# Redesigning a minibinder against a Bacteroidota peroxiredoxin

The target is a thioredoxin-dependent peroxiredoxin from Bacteroidota, a member of an enzyme family that reduces peroxides. Its binding site combines a hydrophobic patch, carried largely on strands, with neighbouring loops and helices rich in charged side chains.

Target sequence: MNIKVGEKLPEFELPNEKEEFVSNNSLLGSKYVLFFYPKDDSPGCTKEACSIRDNFRDIKKRGYKIFGVSPDKSKKHQKFIDKYEFQYSLLADTEKKMIMDFGLWGPKKFMGREITGVYRTTVIVDENGVVSSIIKKVVTKSHGEQILAELDAIEADSASVS

The binder is a 69-residue miniprotein with three helices.

Starting design: GKLRVFRENLRRFRRAKDALFPDGEDPELERTMEEIFQTIINRFMNGEIDDDEAEEKVSELLEFFAENF

Computed backbone of the complex, before any changes:
């Protein structure tokens, strides 16, 4: 993993589901959540995305934008959004450049086999493009609640410093 | 019997595989999933694991792929 709390993210620039480009520069001044997942409309990714959808209003009220990131094309992202009525955008990392630059592409062992794919990870970023938190152990069914708990922790730390 | 257990786990496996790979877009990953399933079933049919172990290992396979792909 090539991302760390307290550091700026590697540069990225990717089209969303409408083929509009989103980048570090376009997001400066905004707080946001990036959730990395392997594949649109798979069972686990659907649970994760729907959990975020069900908590979208609370995350937005905290001042955060939300972007999902997977290797799927923009057109497939749009179908996924339409099917489950997501209120947030999905970024198409078709070349896996962002995923690899973040160090989120790699092997997983299962029953004596090594199987390579996307590490399901969520990154919370402040308005200066600096990583506030990283969720490595994603619980797909309740991931929206995991994100909200991390936002509570970030806000509590900021309040105690102030 | 063994044939009923095999058929039940095969149905579970096929349903999950079709949900993960509806368009055939990742044939190498799909093949890997099939090979692991075949390994579990071969061990069951050879008597190396019982029906409960086979069901548990198939569930672990399906959960692993659902979580990671």
């Amino acid at each position: 993993m090539n991302i760390k709390v307290g550091e700026k993210l590697p540069e990225f620039e990717l089209p969303n589901e409408k083929e509009e480009f989103v980048s570090n520069n376009s997001l400066l001044g905004s707080k946001y959540v990036l959730f990395f997942y392997p594949k649109d409309d798979s069972p686990g990714c659907t649970k994760e995305a729907c959990s975020i959808r069900d908590n979208f209003r609370d995350i937005k009220k905290r001042g955060y934008k939300i972007f999902g990131v997977s290797p799927d094309k923009s057109k497939k992202h749009q179908k996924f959004i339409d099917k489950y009525e997501f209120q947030y955008s999905l970024l198409a990392d078709t070349e896996k450049k962002m995923i690899m630059d973040f160090g989120l592409w790699g092997p997983k062992k299962f029953m004596g086999r090594e199987i390579t794919g996307v590490y399901r990870t969520t990154v919370i970023v402040d308005e200066n493009g600096v990583v506030s938190s990283i969720i490595k152990k994603v619980v797909t069914k309740s991931h929206g609640e995991q994100i909200l708990a991390e936002l509570d922790a970030i806000e509590a730390d900021s309040a105690s410093v102030s | 019997g063994k044939l009923r257990v095999f058929r039940e786990n095969l149905r579970r496996f096929r349903r999950a595989k079709d949900a993960l790979f509806p368009d055939g877009e990742d044939p190498e990953l799909e093949r890997t999933m099939e090979e692991i399933f075949q390994t579990i079933i071969n061990r069951f049919m050879n008597g190396e694991i019982d029906d409960d172990e086979a069901e548990e290992k198939v569930s672990e396979l399906l959960e692993f792929f659902a979580e990671n792909f």

All structures and effects described here come from computational prediction, and real binding may differ. Each step makes one or more swaps in the current lead, the best binder so far, which is initially the starting design.

## Step 1: L20Y/I36W/E67Q

The binder's Leu20 rests on target Pro43 and makes a backbone hydrogen bond to target Lys39. Its Ile36 lies against target Phe110 and Arg113, and its Glu67 backbone bonds to target Arg120. On this prediction, L20Y/I36W/E67Q would make binding weaker, so the swaps are dropped.

Trp36 reaches further, to target Glu114 and Ile115, and Gln67 adds a hydrogen bond to the backbone of target Val138. However, Tyr20 loses the Lys39 bond, and binder Lys57 and Phe65 lose their packing. The larger rings may displace neighbouring contacts, although no swap is isolated.

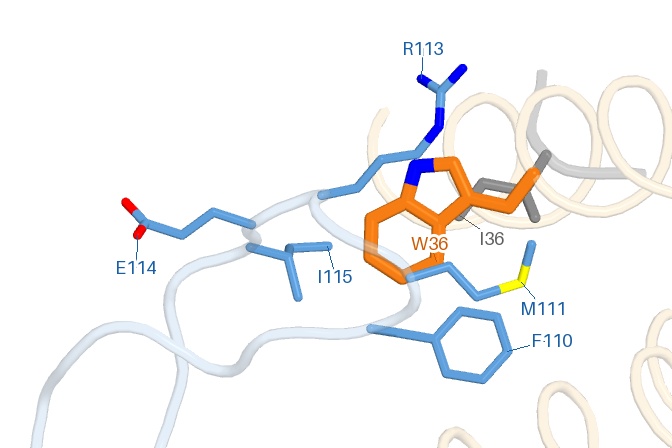
I36W, with the old side chain in gray, the new one in orange, and target residues including Phe110, Arg113 and Ile115 in blue. Here and below, any dashes link polar atoms that lie close in one sampled model; the text counts only contacts that most of the models share.

## Step 2: I40L/L61A/A66S

Binder Ile40 touches target Met111, binder Leu61 touches target Phe110, and binder Ala66 shares a backbone hydrogen bond with target Gly44. The I40L/L61A/A66S variant is predicted to bind less tightly than the current lead and is set aside.

Leu40 and Ala61 keep their partners, but Ser66 loses the Gly44 bond and binder Lys57 leaves Met111. One plausible cost is that alanine covers less of Phe110 than leucine does.

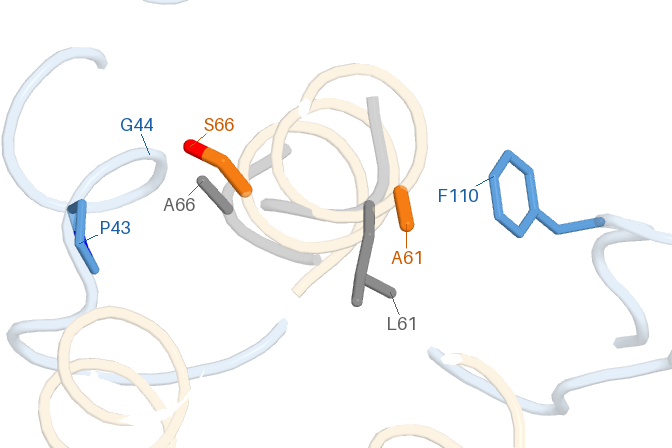
A66S and L61A with target Pro43, Gly44 and Phe110.

## Step 3: A66S

The swap at binder Ala66, the backbone partner of target Gly44, now comes alone. Predicted binding after A66S is about unchanged, and the lead keeps alanine.

Ser66 again gives up the hydrogen bond and only grazes the target. That bond therefore seems dispensable, which points to I40L, L61A or the combination as the source of the loss in step 2.

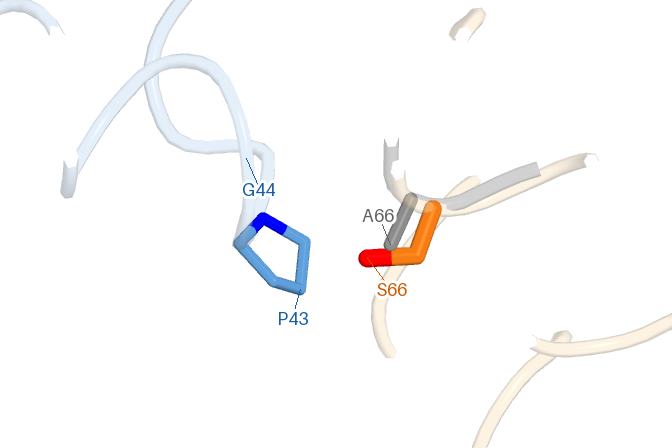
A66S beside target Pro43 and Gly44.

## Step 4: L29F/F64Y

Binder Leu29 hardly reaches target Ile115, whereas binder Phe64 nestles among target Lys108, Phe110 and Ile115. The modelled complex bearing L29F/F64Y is likely looser than that of the current lead, which stays in place.

Phe29 gains packing against target Ile115 and Thr116, but binder Tyr64 and Asn68 no longer lean on Lys108, and binder Leu20 loses its backbone bond. The added hydroxyl may suit this largely nonpolar spot poorly, or the bulk of Phe29 may shift the binder.

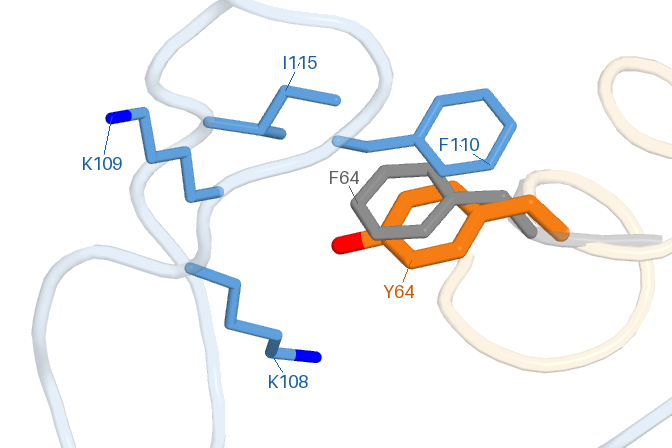
F64Y among target Lys108, Lys109, Phe110 and Ile115.

## Step 5: E25W/E35K/N68S

Binder Glu25 forms salt bridges with target Lys39 and Lys76, binder Glu35 pairs with target Arg113, and binder Asn68 hydrogen-bonds to target Lys108. Set against the current lead, the E25W/E35K/N68S variant is a weaker binder in the prediction and is discarded.

Trp25 and Lys35 still touch Lys39 and Arg113, respectively, but the salt bridges are gone, and Ser68 scarcely meets the target. Removing polar partners from these basic target residues probably explains the loss, though each swap's share is unknown.

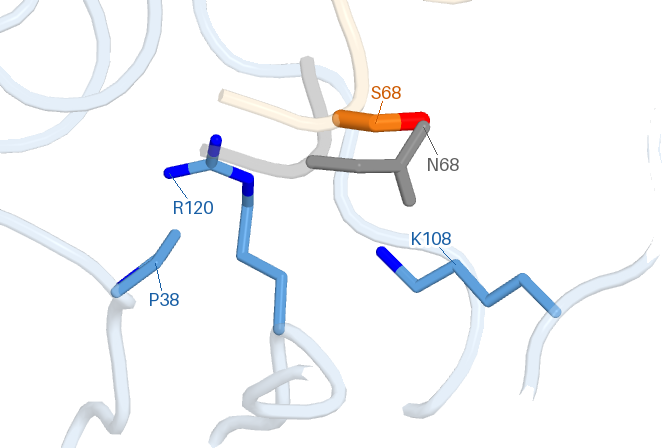
N68S with target Pro38, Lys108 and Arg120.

## Step 6: L20W/F69H

Binder Leu20 sits by target Lys39 and Pro43. The binder's last residue, Phe69, touches target Ile115 and bonds through its backbone to target Ser42. Carrying L20W/F69H, the binder is expected to attach far less firmly, and neither swap is kept.

The prediction cannot place this variant reliably, so there are no contacts to interpret. Tryptophan may be too large at position 20, as tyrosine may be in step 1, but His69 could also contribute.

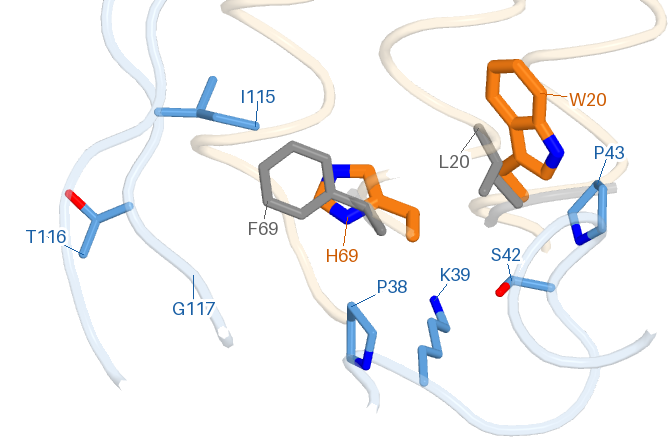
F69H and L20W with target residues including Lys39, Ser42, Pro43 and Ile115.

## Step 7: L20I

Binder Leu20, still against target Lys39 and Pro43, is exchanged for its isomer. On this prediction, L20I would make binding essentially no different, so the lead stands.

Ile20 preserves both the backbone bond and the packing, although binder Glu25 loses its salt bridge to Lys39. The position appears to tolerate different branching at the same size.

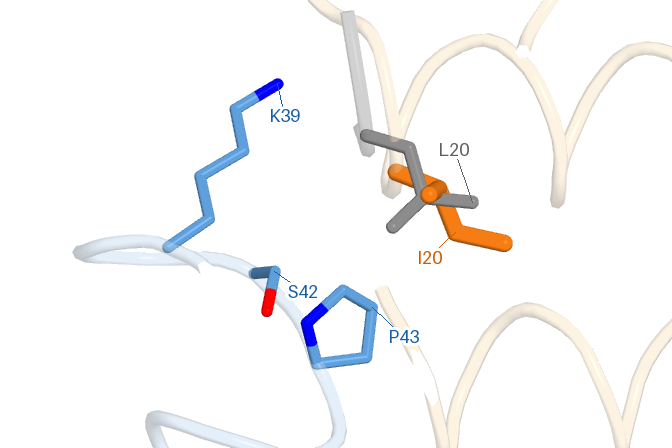
L20I beside target Lys39, Ser42 and Pro43.

## Step 8: E60D/E67N/F69I

Binder Glu60 lies against target Phe110, binder Glu67 bonds to target Arg120, and binder Phe69 meets target Ser42 and Ile115. The E60D/E67N/F69I variant is computed to bind about as tightly as the current lead and is not adopted.

Asp60 still touches Phe110, and the bonds to Arg120 and Ser42 survive, as they use the binder's backbone. Ile69 lets go of Ile115 while binder Leu29 moves onto it, perhaps compensating.

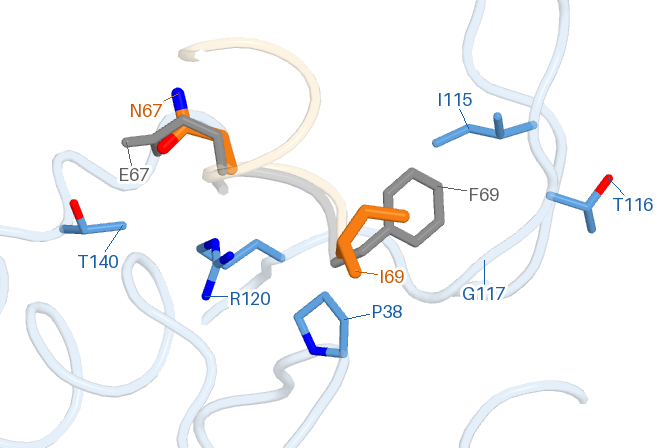
F69I and E67N with target residues including Ile115, Arg120 and Thr140.

## Step 9: A19E/E25D

Binder Ala19 only brushes target Asp41 and Pro43, while binder Glu25 bridges target Lys39 and Lys76. Modelled binding after A19E/E25D appears unchanged, and the lead remains as it is.

Glu19 now rests on Pro43. The shorter Asp25 keeps the salt bridges but lies near target Asp72, another negative charge. Small gains and costs may cancel.

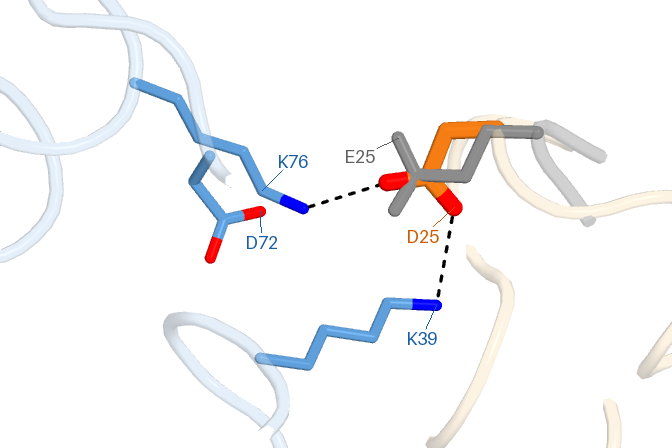
E25D with target Lys39, Asp72 and Lys76.

## Step 10: F64A/E67V

These swaps replace binder Phe64, which contacts target Lys108, Phe110 and Ile115, and binder Glu67, the partner of target Arg120. The predicted complex bearing F64A/E67V is likely far looser than that of the current lead, and the pair is dropped.

No dependable binding arrangement emerges. Since position 67 accepts asparagine in step 8, loss of the Phe64 ring is the likelier cause, though valine is also a poor helix former.

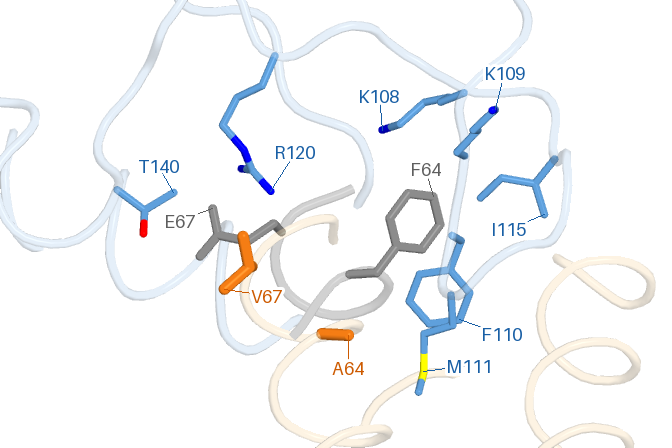
F64A and E67V with target residues including Lys108, Phe110, Ile115 and Arg120.

## Step 11: F21Y/F64A

The same swap at binder Phe64, on the hydrophobic patch, is now paired with one at binder Phe21, which just skims target Lys39. Set against the current lead, the F21Y/F64A variant is predicted to be a far weaker binder and is also discarded.

Again the binder has no well-defined position. F64A is never tested alone, but large losses with different companions suggest that the ring anchors the binder against target Phe110 and its neighbours.

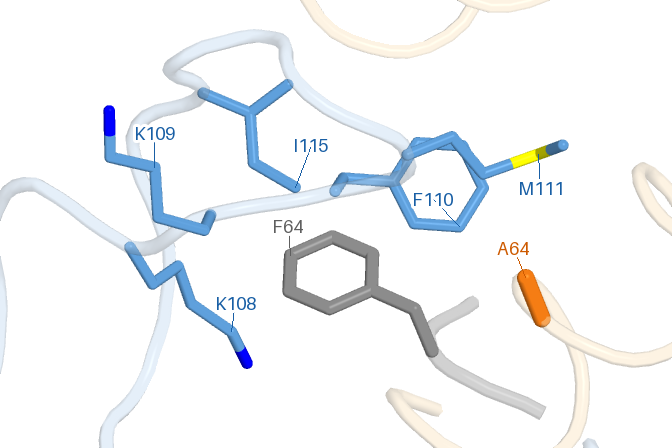
F64A with target residues including Lys108, Phe110 and Ile115.

## Step 12: N68E

Binder Asn68 lies against target Lys108 and hydrogen-bonds to it. Carrying N68E, the binder is expected to attach more firmly, and this variant becomes the current lead.

Glu68 keeps the packing and forms both a salt bridge and a backbone hydrogen bond with Lys108. Binder Ala66 settles on target Pro43, while binder Phe64 loses contact with Lys108. The gain probably comes from giving the lysine an oppositely charged partner, which neither asparagine nor the serine of step 5 provides.

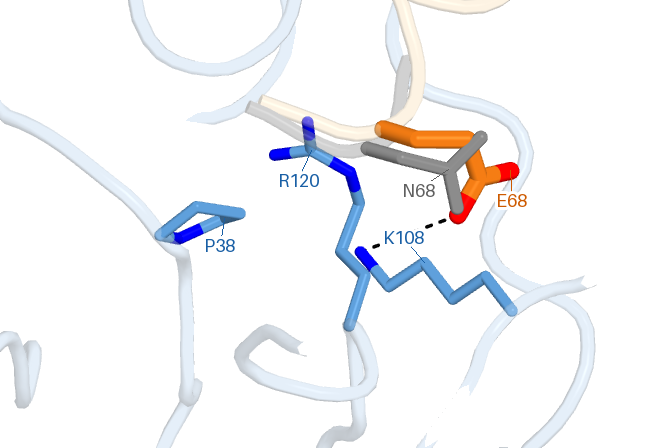
N68E with target Pro38, Lys108 and Arg120.

## Step 13: D26R

Binder Asp26 sits in the loop after the first helix and has no lasting contact with the target. On this prediction, D26R would make binding weaker, so the N68E design remains the lead.

Arg26 hydrogen-bonds to the backbone of target Thr116, and binder Ile36 gains contact with target Met111. These added contacts do not explain the loss.

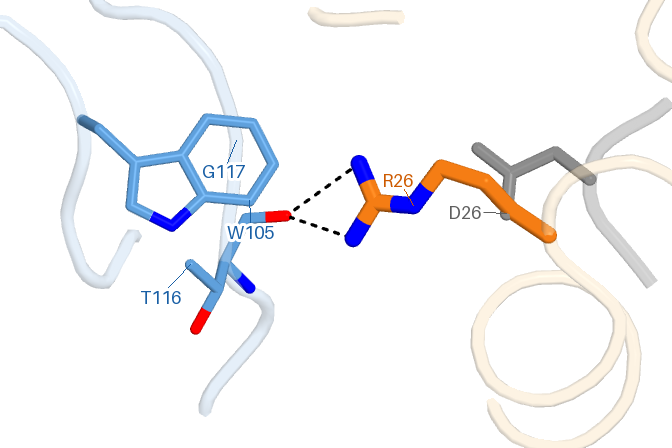
D26R near target Trp105, Thr116 and Gly117.

## Step 14: A19E/P22K/D26R

In the current lead, none of Ala19, Pro22 and Asp26 touches the target consistently. The A19E/P22K/D26R variant is predicted to bind more tightly than that lead and replaces it.

Arg26 again reaches target Thr116, while Glu19 and Lys22 find no regular partner. The unchanged binder Asp23 now forms salt bridges with target Lys39 and Lys76, and binder Phe69 loses its bond to target Ser42. Replacing a rigid proline may let the loop turn Asp23 toward the lysines. The gain cannot be assigned to one swap, but it shows that a swap unfavourable alone can belong to a favourable set.

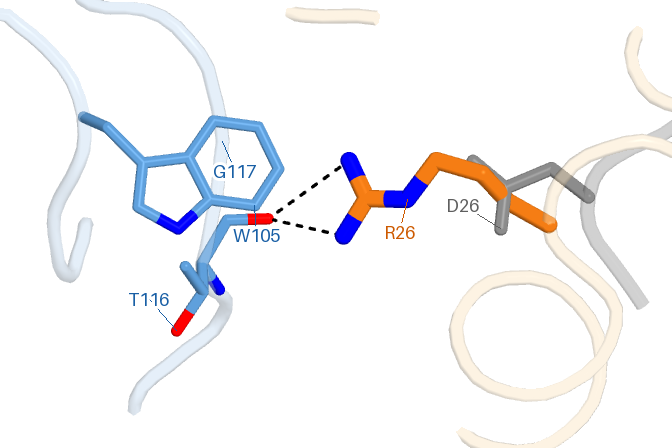
D26R, one of this step's swaps, with target Trp105, Thr116 and Gly117.

## Step 15: E67K

In this lead, binder Glu67 makes a salt bridge with target Lys47 and a hydrogen bond to target Thr140, besides its backbone bond to target Arg120. Computed binding after E67K appears reduced, so glutamate stays.

Lys67 retains only the backbone bond, although binder Phe69 regains target Ser42. Reversing the charge probably costs the attraction to Lys47. The tolerance of asparagine in step 8 fits this reading, because that earlier lead has no such bridge to lose.

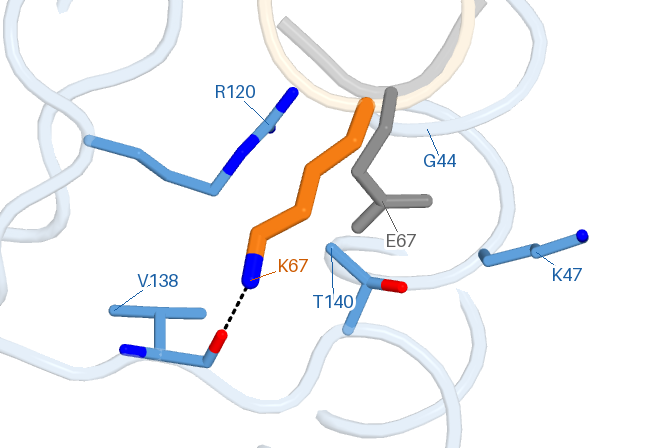
E67K with target residues including Lys47, Arg120 and Thr140.

## Step 16: L20I/E56Q

Binder Leu20 now holds only its backbone bond to target Lys39, and binder Glu56 has no persistent target contact. The modelled complex bearing L20I/E56Q is likely tighter than that of the current lead, and both swaps are kept.

Ile20 trades the backbone bond for packing against target Pro43. Binder Glu19 joins it there, and binder Lys22 meets target Asp41. L20I is neutral in step 7, so the remodelled loop may now suit isoleucine, or E56Q may help in a way the contacts do not reveal.

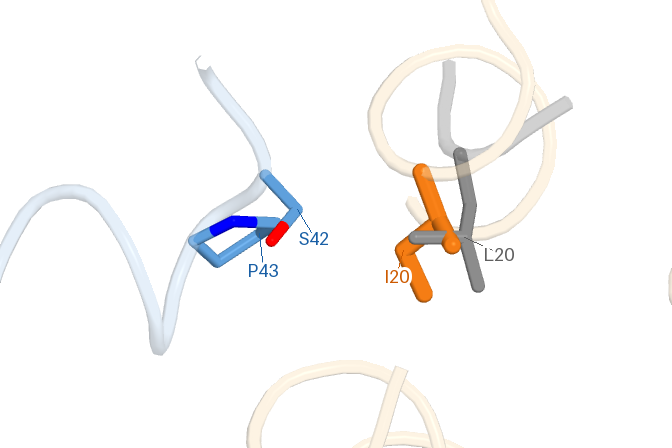
L20I beside target Ser42 and Pro43.

## The design with A19E/L20I/P22K/D26R/E56Q/N68E

The best design overall combines the swaps of steps 12, 14 and 16. It is predicted to bind far better than the starting design, with a confidently modelled interface.

Final sequence: GKLRVFRENLRRFRRAKDEIFKDGERPELERTMEEIFQTIINRFMNGEIDDDEAEQKVSELLEFFAEEF

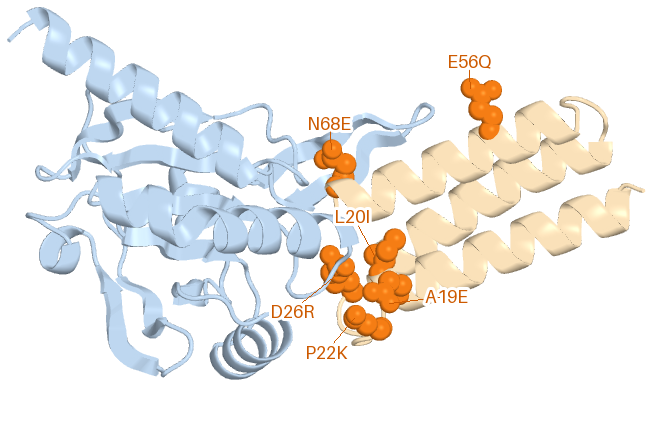
The whole final complex, with the target in pale blue, the binder in pale orange and side chains that differ from the start as orange spheres.

## What this target wants from a binder

The predictions favour hydrophobic cover for target Phe110, Met111 and Ile115. Binder Phe64 appears central, supported by aliphatic side chains at positions 36, 40 and 61 and by Phe65. Against target Pro43, they favour a medium-sized aliphatic residue at binder position 20, with isoleucine in the final design.

Around this core, they favour acidic binder residues facing the target's basic ones: Glu68 with Lys108, Glu67 with Lys47, Glu35 with Arg113, and Asp23 and Glu25 with the Lys39 and Lys76 region. Single swaps support positions 67 and 68 most directly. Binder Lys22, which finally pairs with target Asp41, is supported only as part of a set with Glu19 and Arg26.

Modest changes at binder positions 60, 66 and 69 appear tolerated. The predictions disfavour lysine at 67 and D26R on its own. Combined swaps also argue against removing the Phe64 ring, placing large aromatics at position 20, and stripping the acids from positions 25 and 35.